Student: The target is the sulfurtransferase TusE homolog from Haemophilus influenzae: MLNINGIEVETDKDGYLLHSQQWNEDAARAIAQLESIELTDAHWEVIYFVRDFYQEYNTSPAIRMLVKAMAEKLGADKGNSRYLQHLFPEGPAKQATKLAGLPKPAKCL

The starting binder is a nanobody: QLQLVESGGGLVQAGGSMRLSCAASRNIIGSTMGWHRQAPGKQRELVAKIVYGKPIYADSVKGRFTISRDNTKNTVYLQMNSLKVEDTAVYYCAAFILLHGEYYWGQGTQVTVSS

Predicted complex (target, then binder):
């Protein structure tokens, strides 16, 4: 359970949101504070892309799948590990999944 | 496949209010959700959209219309106040899905404002 400036966010012990149906941008901002990330439009683009991916494939993307899918739909300048690592320094698939309010990836897929 | 279904349209007096709803067929909404409208003989135009949680309005409706979203119901709303005859149009819900690179559209709902 996280409470940041009056916003209560229920998470597991690793910081993953427990109720993904109630995710919103305020929950994402609260998680970003804990991840030490200043959210930009580039971050939001990836966050929503990961949410779309989850809805389509019923799983959070591993880093290689995320890179491939983003390169195909958003272009190689965004669909690469360097771009994603810059936005999410502690691990793009992990941090993007957490910020998107989605279940923890199995074995860091 | 994503489907969008509008409801809430109808006939209303000028100066009145109406609330439109748009239900999405699945749990996730793309980066942009919004409303467009098409009056007889005119091109479809943006009314309001939510981009990463931030609402954006056409100048013609700013201050009178409010867009909102309920993610738990996968529903987007358009609260229309101080309605004018010029607001008469078919109102379409739209969603842009980043993974698909495509807009998805509802069937539209008629809003008629009488003087």
């Amino acid at each position: 359970m996280l409470n940041i400036n009056g916003i209560e966010v229920e998470t597991d012990k690793d910081g993953y949101l427990l109720h993904s149906q109630q995710w919103n941008e305020d929950a994402a901002r609260a998680i970003a504070q804990l991840e030490s990330i200043e959210l930009t439009d580039a971050h939001w683009e990836v966050i929503y892309f990961v949410r779309d991916f989850y809805q389509e494939y019923n799983t959070s993307p591993a880093i290689r799948m995320l890179v491939k899918a983003m390169a195909e739909k958003l272009g190689a300048d965004k669909g690469n590990s360097r771009y994603l690592q810059h936005l999410f320094p502690e691990g793009p698939a992990k941090q993007a999944t957490k910020l998107a309010g989605l279940p923890k990836p199995a074995k860091c897929l | 496949q994503l489907q969008l279904v509008e409801s809430g349209g109808g006939l209303v007096q000028a100066g009145g209010s109406m609330r439109l709803s748009c239900a999405a067929s699945r749990n996730i909404i793309g980066s942009t959700m919004g409303w467009h409208r098409q009056a007889p003989g005119k091109q479809r135009e943006l009314v309001a959209k939510i981009v990463y949680g931030k609402p954006i309005y056409a100048d013609s409706v700013k201050g009178r219309f409010t867009i909102s979203r309920d993610n738990t119901k996968n529903t987007v709303y358009l609260q229309m106040n101080s309605l004018k005859v010029e607001d008469t149009a078919v109102y379409y819900c739209a969603a842009f899905i980043l993974l698909h690179g495509e807009y998805y559209w509802g069937q539209g709902t008629q809003v008629t404002v009488s003087s």

Where do they meet?

Tutor: On a largely helical target surface, where aromatic Trp44, Tyr48, Phe49 and Phe53 lie among acidic Glu45, Asp52 and Glu56. The binder's CDR2 and CDR3 do most of the packing. Numbering is sequential along each chain, not an antibody scheme. Every structure and binding outcome here is predicted rather than measured.

Student: What do Tyr52His and His100Tyr do in the first trial?

Tutor: CDR2's Tyr52 rests against target Trp44, Glu45 and Tyr48, and CDR3's His100 hydrogen-bonds to target Glu56. The modelled interaction gets weaker, so the start remains the incumbent. Tyr100 keeps the hydrogen bond, but His52 loses target Tyr48, suggesting that the smaller ring covers this patch less well.

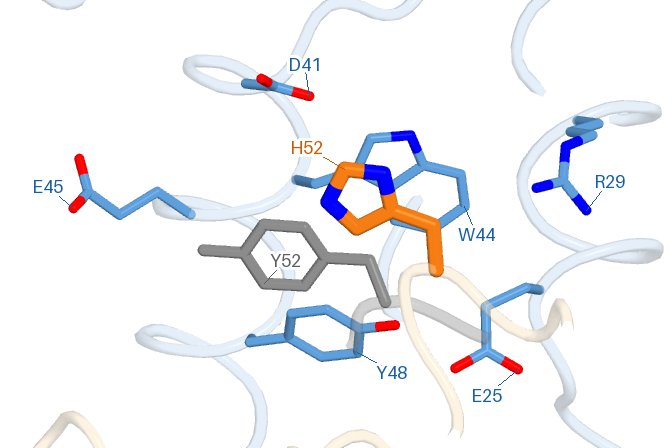
Tyr52His near target Trp44, Glu45 and Tyr48, with the old side chain gray, the new one orange and target residues blue. In every panel, a dashed line is a polar contact in that particular model; some don't hold up in repeat predictions, and the text doesn't count them.

Student: And Ser31Ala with Val51Lys?

Tutor: Ser31 in CDR1 lies against target Tyr48, while Val51 in CDR2 has no stable contact. The pair is predicted to be neutral and is not kept. Both new residues only graze Tyr48, so they may be too peripheral to matter here.

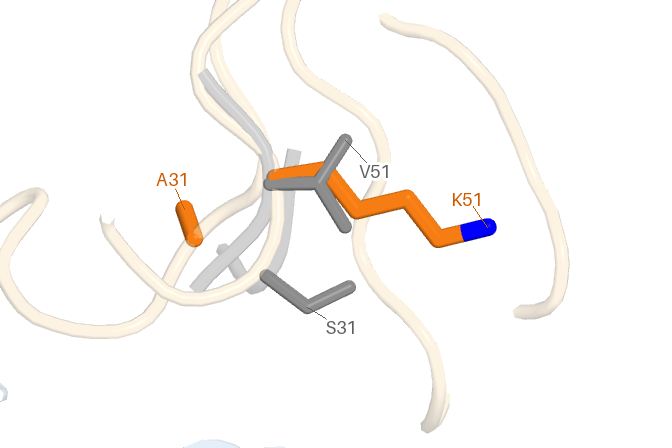
Ser31Ala and Val51Lys, with the old binder overlaid on the new pose.

Student: What about Leu98Val alone?

Tutor: This CDR3 leucine touches target Glu45, Tyr48 and Phe49, and its backbone hydrogen-bonds to Asp52. The substitution is expected to help and joins the incumbent. Valine keeps the aromatic contacts and backbone bond while easing off Glu45. A shorter hydrophobic side chain probably fits more comfortably against the helix.

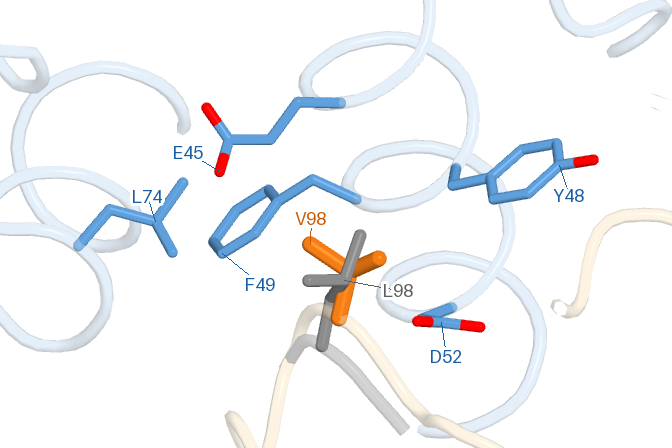
Leu98Val among target Glu45, Tyr48, Phe49 and Asp52.

Student: How do Ile28Val, Ser31Ala, Lys54Glu and Ile97Ser fare?

Tutor: In the incumbent, Ile28 has no regular partner, Ser31 brushes target Tyr48 and Asp52, Lys54 sits against the like-charged target Arg29, and Ile97 leans on Asp52. The set is predicted to be deleterious. Val28 meets target Gln55 and Ala31 meets Tyr48, but Glu54 forms no salt bridge with Arg29. Ser97 trades packing for a hydrogen bond to Asp52, possibly a poor exchange, though no substitution is isolated.

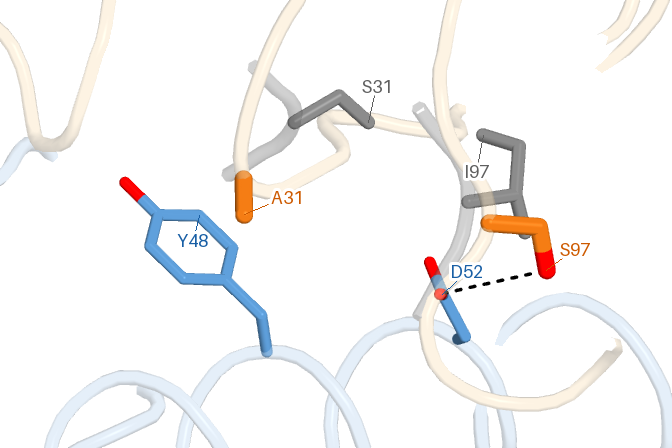
Ser31Ala and Ile97Ser with target Tyr48 and Asp52.

Student: What happens with Val51Met?

Tutor: Binder Val51 now just reaches target Tyr48. Methionine weakens the modelled interaction. It finds no lasting contact, and binder Asn27 loses a backbone hydrogen bond to target Gln55. Other bonds appear, however, so the contacts leave this result unexplained.

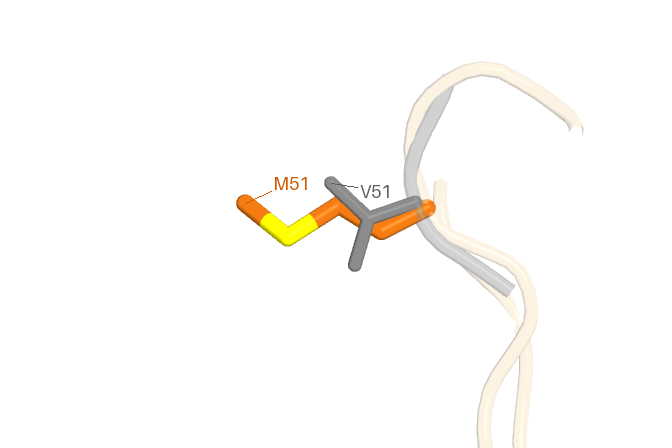
Val51Met in the binder.

Student: And Tyr52Val?

Tutor: The incumbent's Tyr52 covers target Asp41, Trp44 and Tyr48, with backbone hydrogen bonds to Arg29 and Tyr48. The modelled interaction probably gets weaker, and tyrosine stays. Valine retains only Arg29 and Trp44, presumably lacking the reach to span the patch.

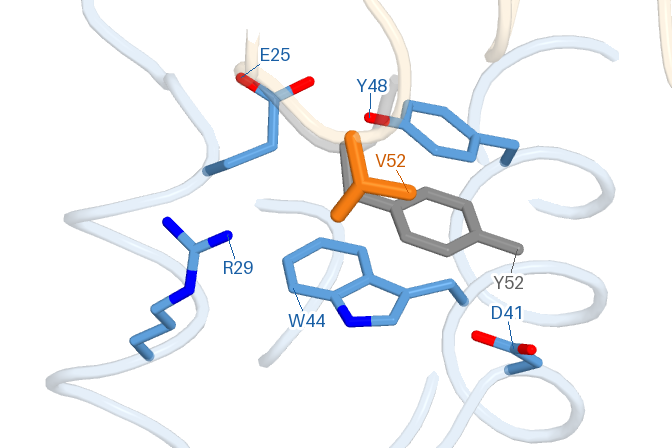
Tyr52Val near target Arg29, Asp41, Trp44 and Tyr48.

Student: What comes of Asn27Leu, Gly30Lys, Tyr52Asn and Val98His?

Tutor: Asn27 bonds through its backbone to target Gln55, and Gly30 skims target Trp23, Glu25, Tyr48 and Arg51. Binder Tyr52 and Val98 cover the aromatic patch. This combination is expected to hurt badly, and the binder can no longer be placed reliably. Putting polar residues at both packing positions is a plausible cause, but the CDR1 substitutions may contribute.

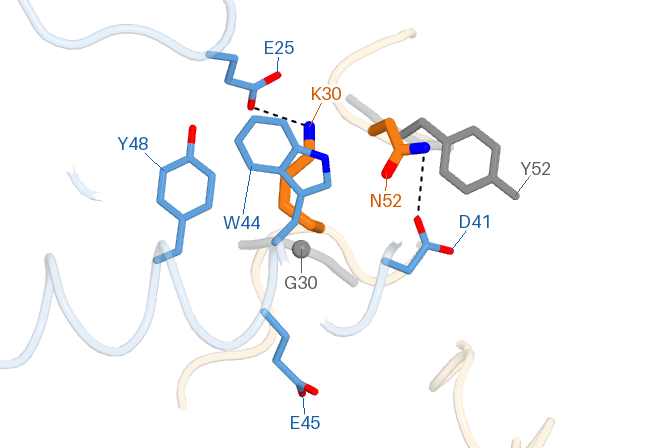
Tyr52Asn and Gly30Lys near target Glu25, Trp44 and Tyr48, with the old binder overlaid on the new pose.

Student: How about Ile28Val with Gly30Pro?

Tutor: In CDR1, Ile28 still lacks a partner and Gly30 makes only those glancing contacts. The modelled interaction gets stronger, so both are carried forward. Val28 lightly touches target Asp52 and Gln55, and Pro30 grazes Tyr48. Binder Gly53 regains a backbone hydrogen bond to target Glu25, and binder Lys54 no longer crowds target Arg29. Proline may stiffen the loop in a useful shape, though its share cannot be separated from valine's.

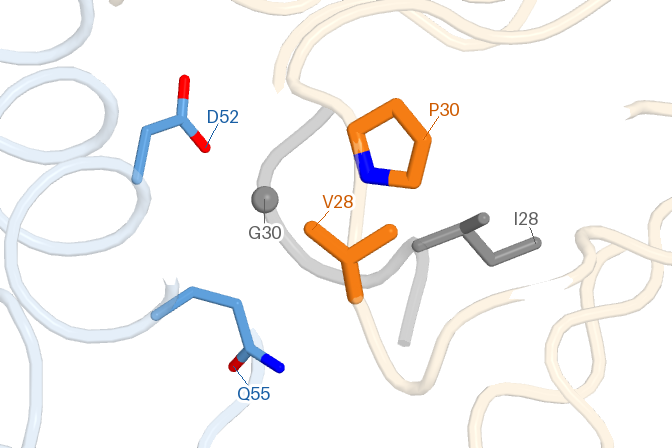
Gly30Pro and Ile28Val with target Asp52 and Gln55, the old binder overlaid on the new pose.

Student: What do Ile97Arg, Leu99Phe, Gly101Gln and Tyr103Trp do to CDR3?

Tutor: Ile97 rests on target Asp52, and Leu99 on target Phe49, Asp52, Phe53 and Glu56. Gly101 and Tyr103 make no consistent contact. The set is predicted to be beneficial and becomes part of the incumbent. Arg97 forms salt bridges with Asp52 and Glu56, Phe99 extends to target Tyr57 and Lys73, and Gln101 reaches target Leu74. Trp103 stays uninvolved. Charge pairing and a broader ring seem the likeliest contributors.

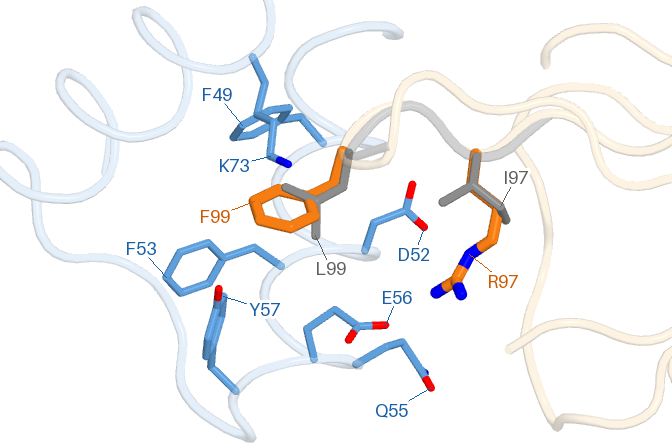
Leu99Phe and Ile97Arg among target Phe49, Asp52, Phe53, Glu56, Tyr57 and Lys73.

Student: And the trial with Pro30Ser, Ser31Ala, Arg97Ser and Glu102Gln?

Tutor: Pro30 grazes target Tyr48, Ser31 lies against it, Arg97 holds its salt bridges, and Glu102 has no fixed partner. The modelled interaction becomes far weaker. Contacts at positions 30, 31 and 102 hardly change, but Ser97 offers only a hydrogen bond to target Asp52, and binder Arg26 loses its salt bridge to target Glu56. Lost charge pairing probably accounts for much of the drop.

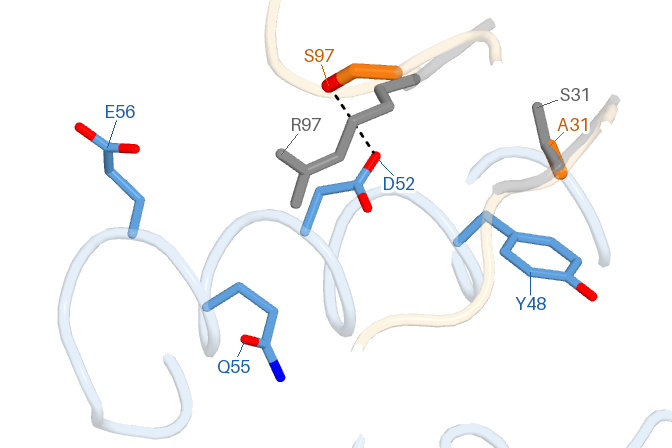
Arg97Ser and Ser31Ala with target Tyr48, Asp52 and Glu56.

Student: What about Arg97Lys with Phe99Asp?

Tutor: Arg97 pairs with target Asp52 and Glu56, and Phe99 covers the neighboring aromatics. The prediction is strongly deleterious, with no dependable binding arrangement. Lysine keeps the positive charge, so suspicion falls mainly on aspartate, which replaces a hydrophobic ring with a negative charge beside those acids.

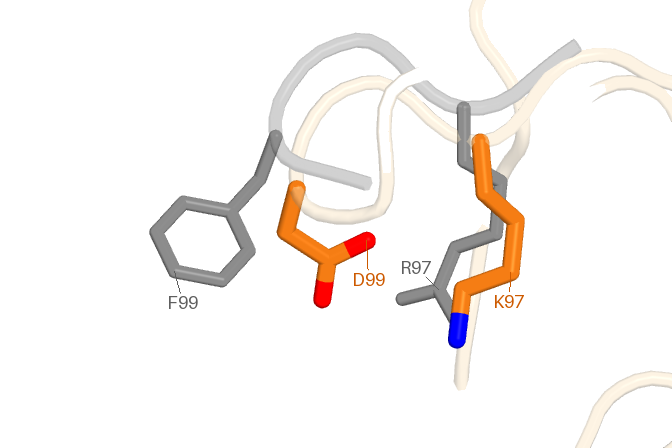
Phe99Asp and Arg97Lys, with the old binder overlaid on the new pose.

Student: How do Val28Pro, Ile29Asn, Lys54Leu and His100Arg turn out?

Tutor: Val28 touches target Gln55, Ile29 touches target Trp23, and Lys54 is unengaged. His100 lies against target Asp52 and Glu56, hydrogen-bonding to the latter. Together they are expected to hurt greatly. Pro28 only brushes target Arg51 and Leu54 stays free, although Asn29 adds a hydrogen bond to Trp23's backbone and Arg100 forms a salt bridge with Glu56. Binder Arg26 loses its own bridge to Glu56, so the new bonds may come at the expense of existing ones.

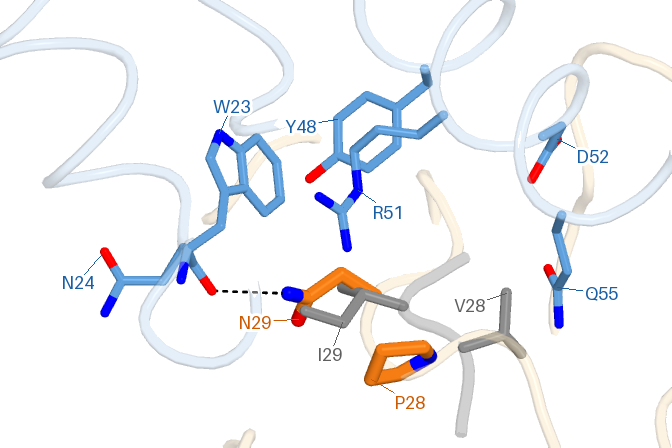
Ile29Asn and Val28Pro near target Trp23, Arg51 and Gln55.

Student: And Tyr52Lys with Val98Tyr?

Tutor: Tyr52 spans target Asp41, Trp44 and Tyr48, while Val98 now meets target Glu45, Tyr48 and Phe49. A much weaker modelled interaction results. Lys52 gains a salt bridge to Asp41 but loses Tyr48, and Tyr98 loses Phe49. The added charge pair apparently cannot offset a poorer fit to the aromatics.

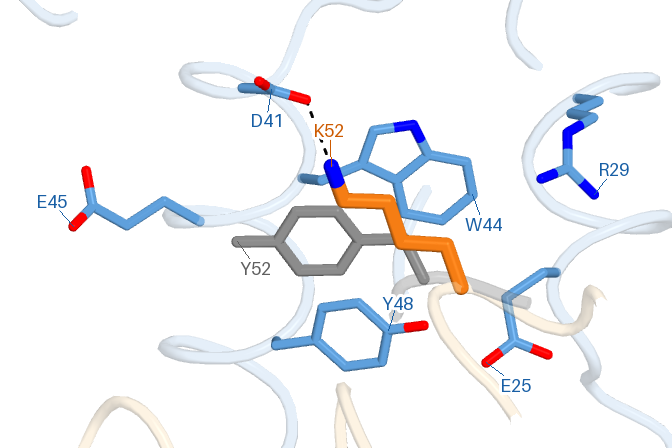
Tyr52Lys near target Arg29, Asp41, Trp44 and Tyr48.

Student: What do Pro30Ala and Phe99Leu do?

Tutor: Pro30 skims target Tyr48, and Phe99 stretches from target Phe49 to Tyr57 and Lys73. The pair is predicted to be deleterious. Ala30 still skims Tyr48, but Leu99 falls short of Tyr57 and Lys73, and binder Arg26 and Arg97 lose their salt bridges to target Glu56. Reduced coverage, a looser CDR1 or both could be responsible.

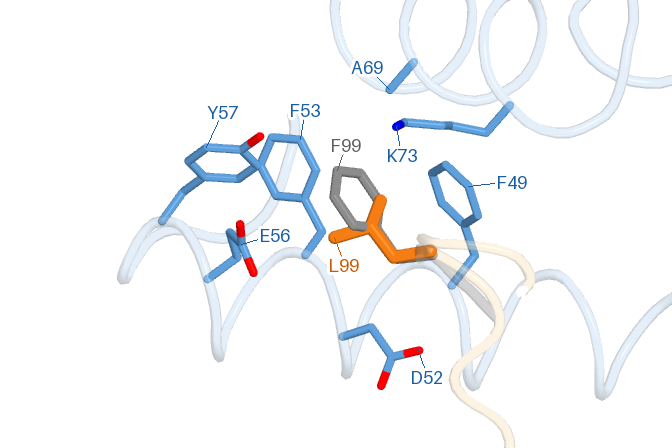
Phe99Leu among target Phe49, Phe53, Tyr57 and Lys73.

Student: Which design is best overall?

Tutor: The incumbent carrying Ile28Val, Gly30Pro, Ile97Arg, Leu98Val, Leu99Phe, Gly101Gln and Tyr103Trp. Its interface is confidently modelled, and its predicted interaction is far stronger than the start's. Its sequence is: QLQLVESGGGLVQAGGSMRLSCAASRNVIPSTMGWHRQAPGKQRELVAKIVYGKPIYADSVKGRFTISRDNTKNTVYLQMNSLKVEDTAVYYCAAFRVFHQEWYWGQGTQVTVSS

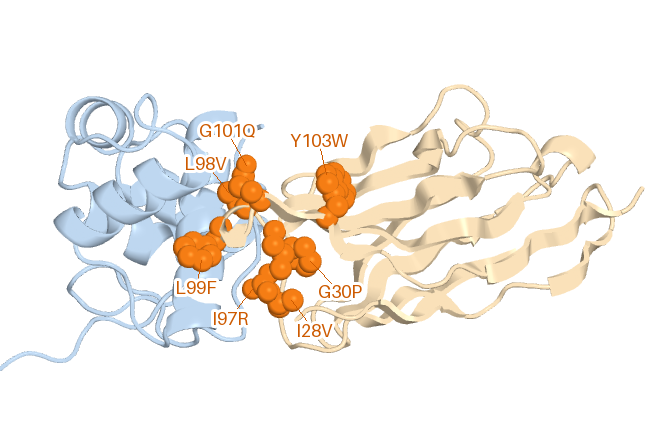
The final complex, with the target pale blue, the binder pale orange and side chains that differ from the start as orange spheres.

Student: So what does this target want from a binder?

Tutor: The predictions favor covering its aromatics while pairing with the adjacent acids. That means tyrosine at binder position 52 over target Trp44 and Tyr48, compact valine at 98 against target Tyr48 and Phe49, and phenylalanine at 99 reaching target Phe53 and Tyr57. The backbones of 98 and 99 hydrogen-bond to target Asp52. Binder Arg97 bridges Asp52 and Glu56, with binder Arg26 and His100 also engaging Glu56. In CDR1, Val28 and Pro30 are favored as a pair.

They disfavor methionine at binder position 51 and, judging mostly from combined substitutions, smaller or charged residues at 52, serine at 97, polar rings at 98 and an acid at 99. New hydrogen bonds or salt bridges are not expected to pay when they cost established packing.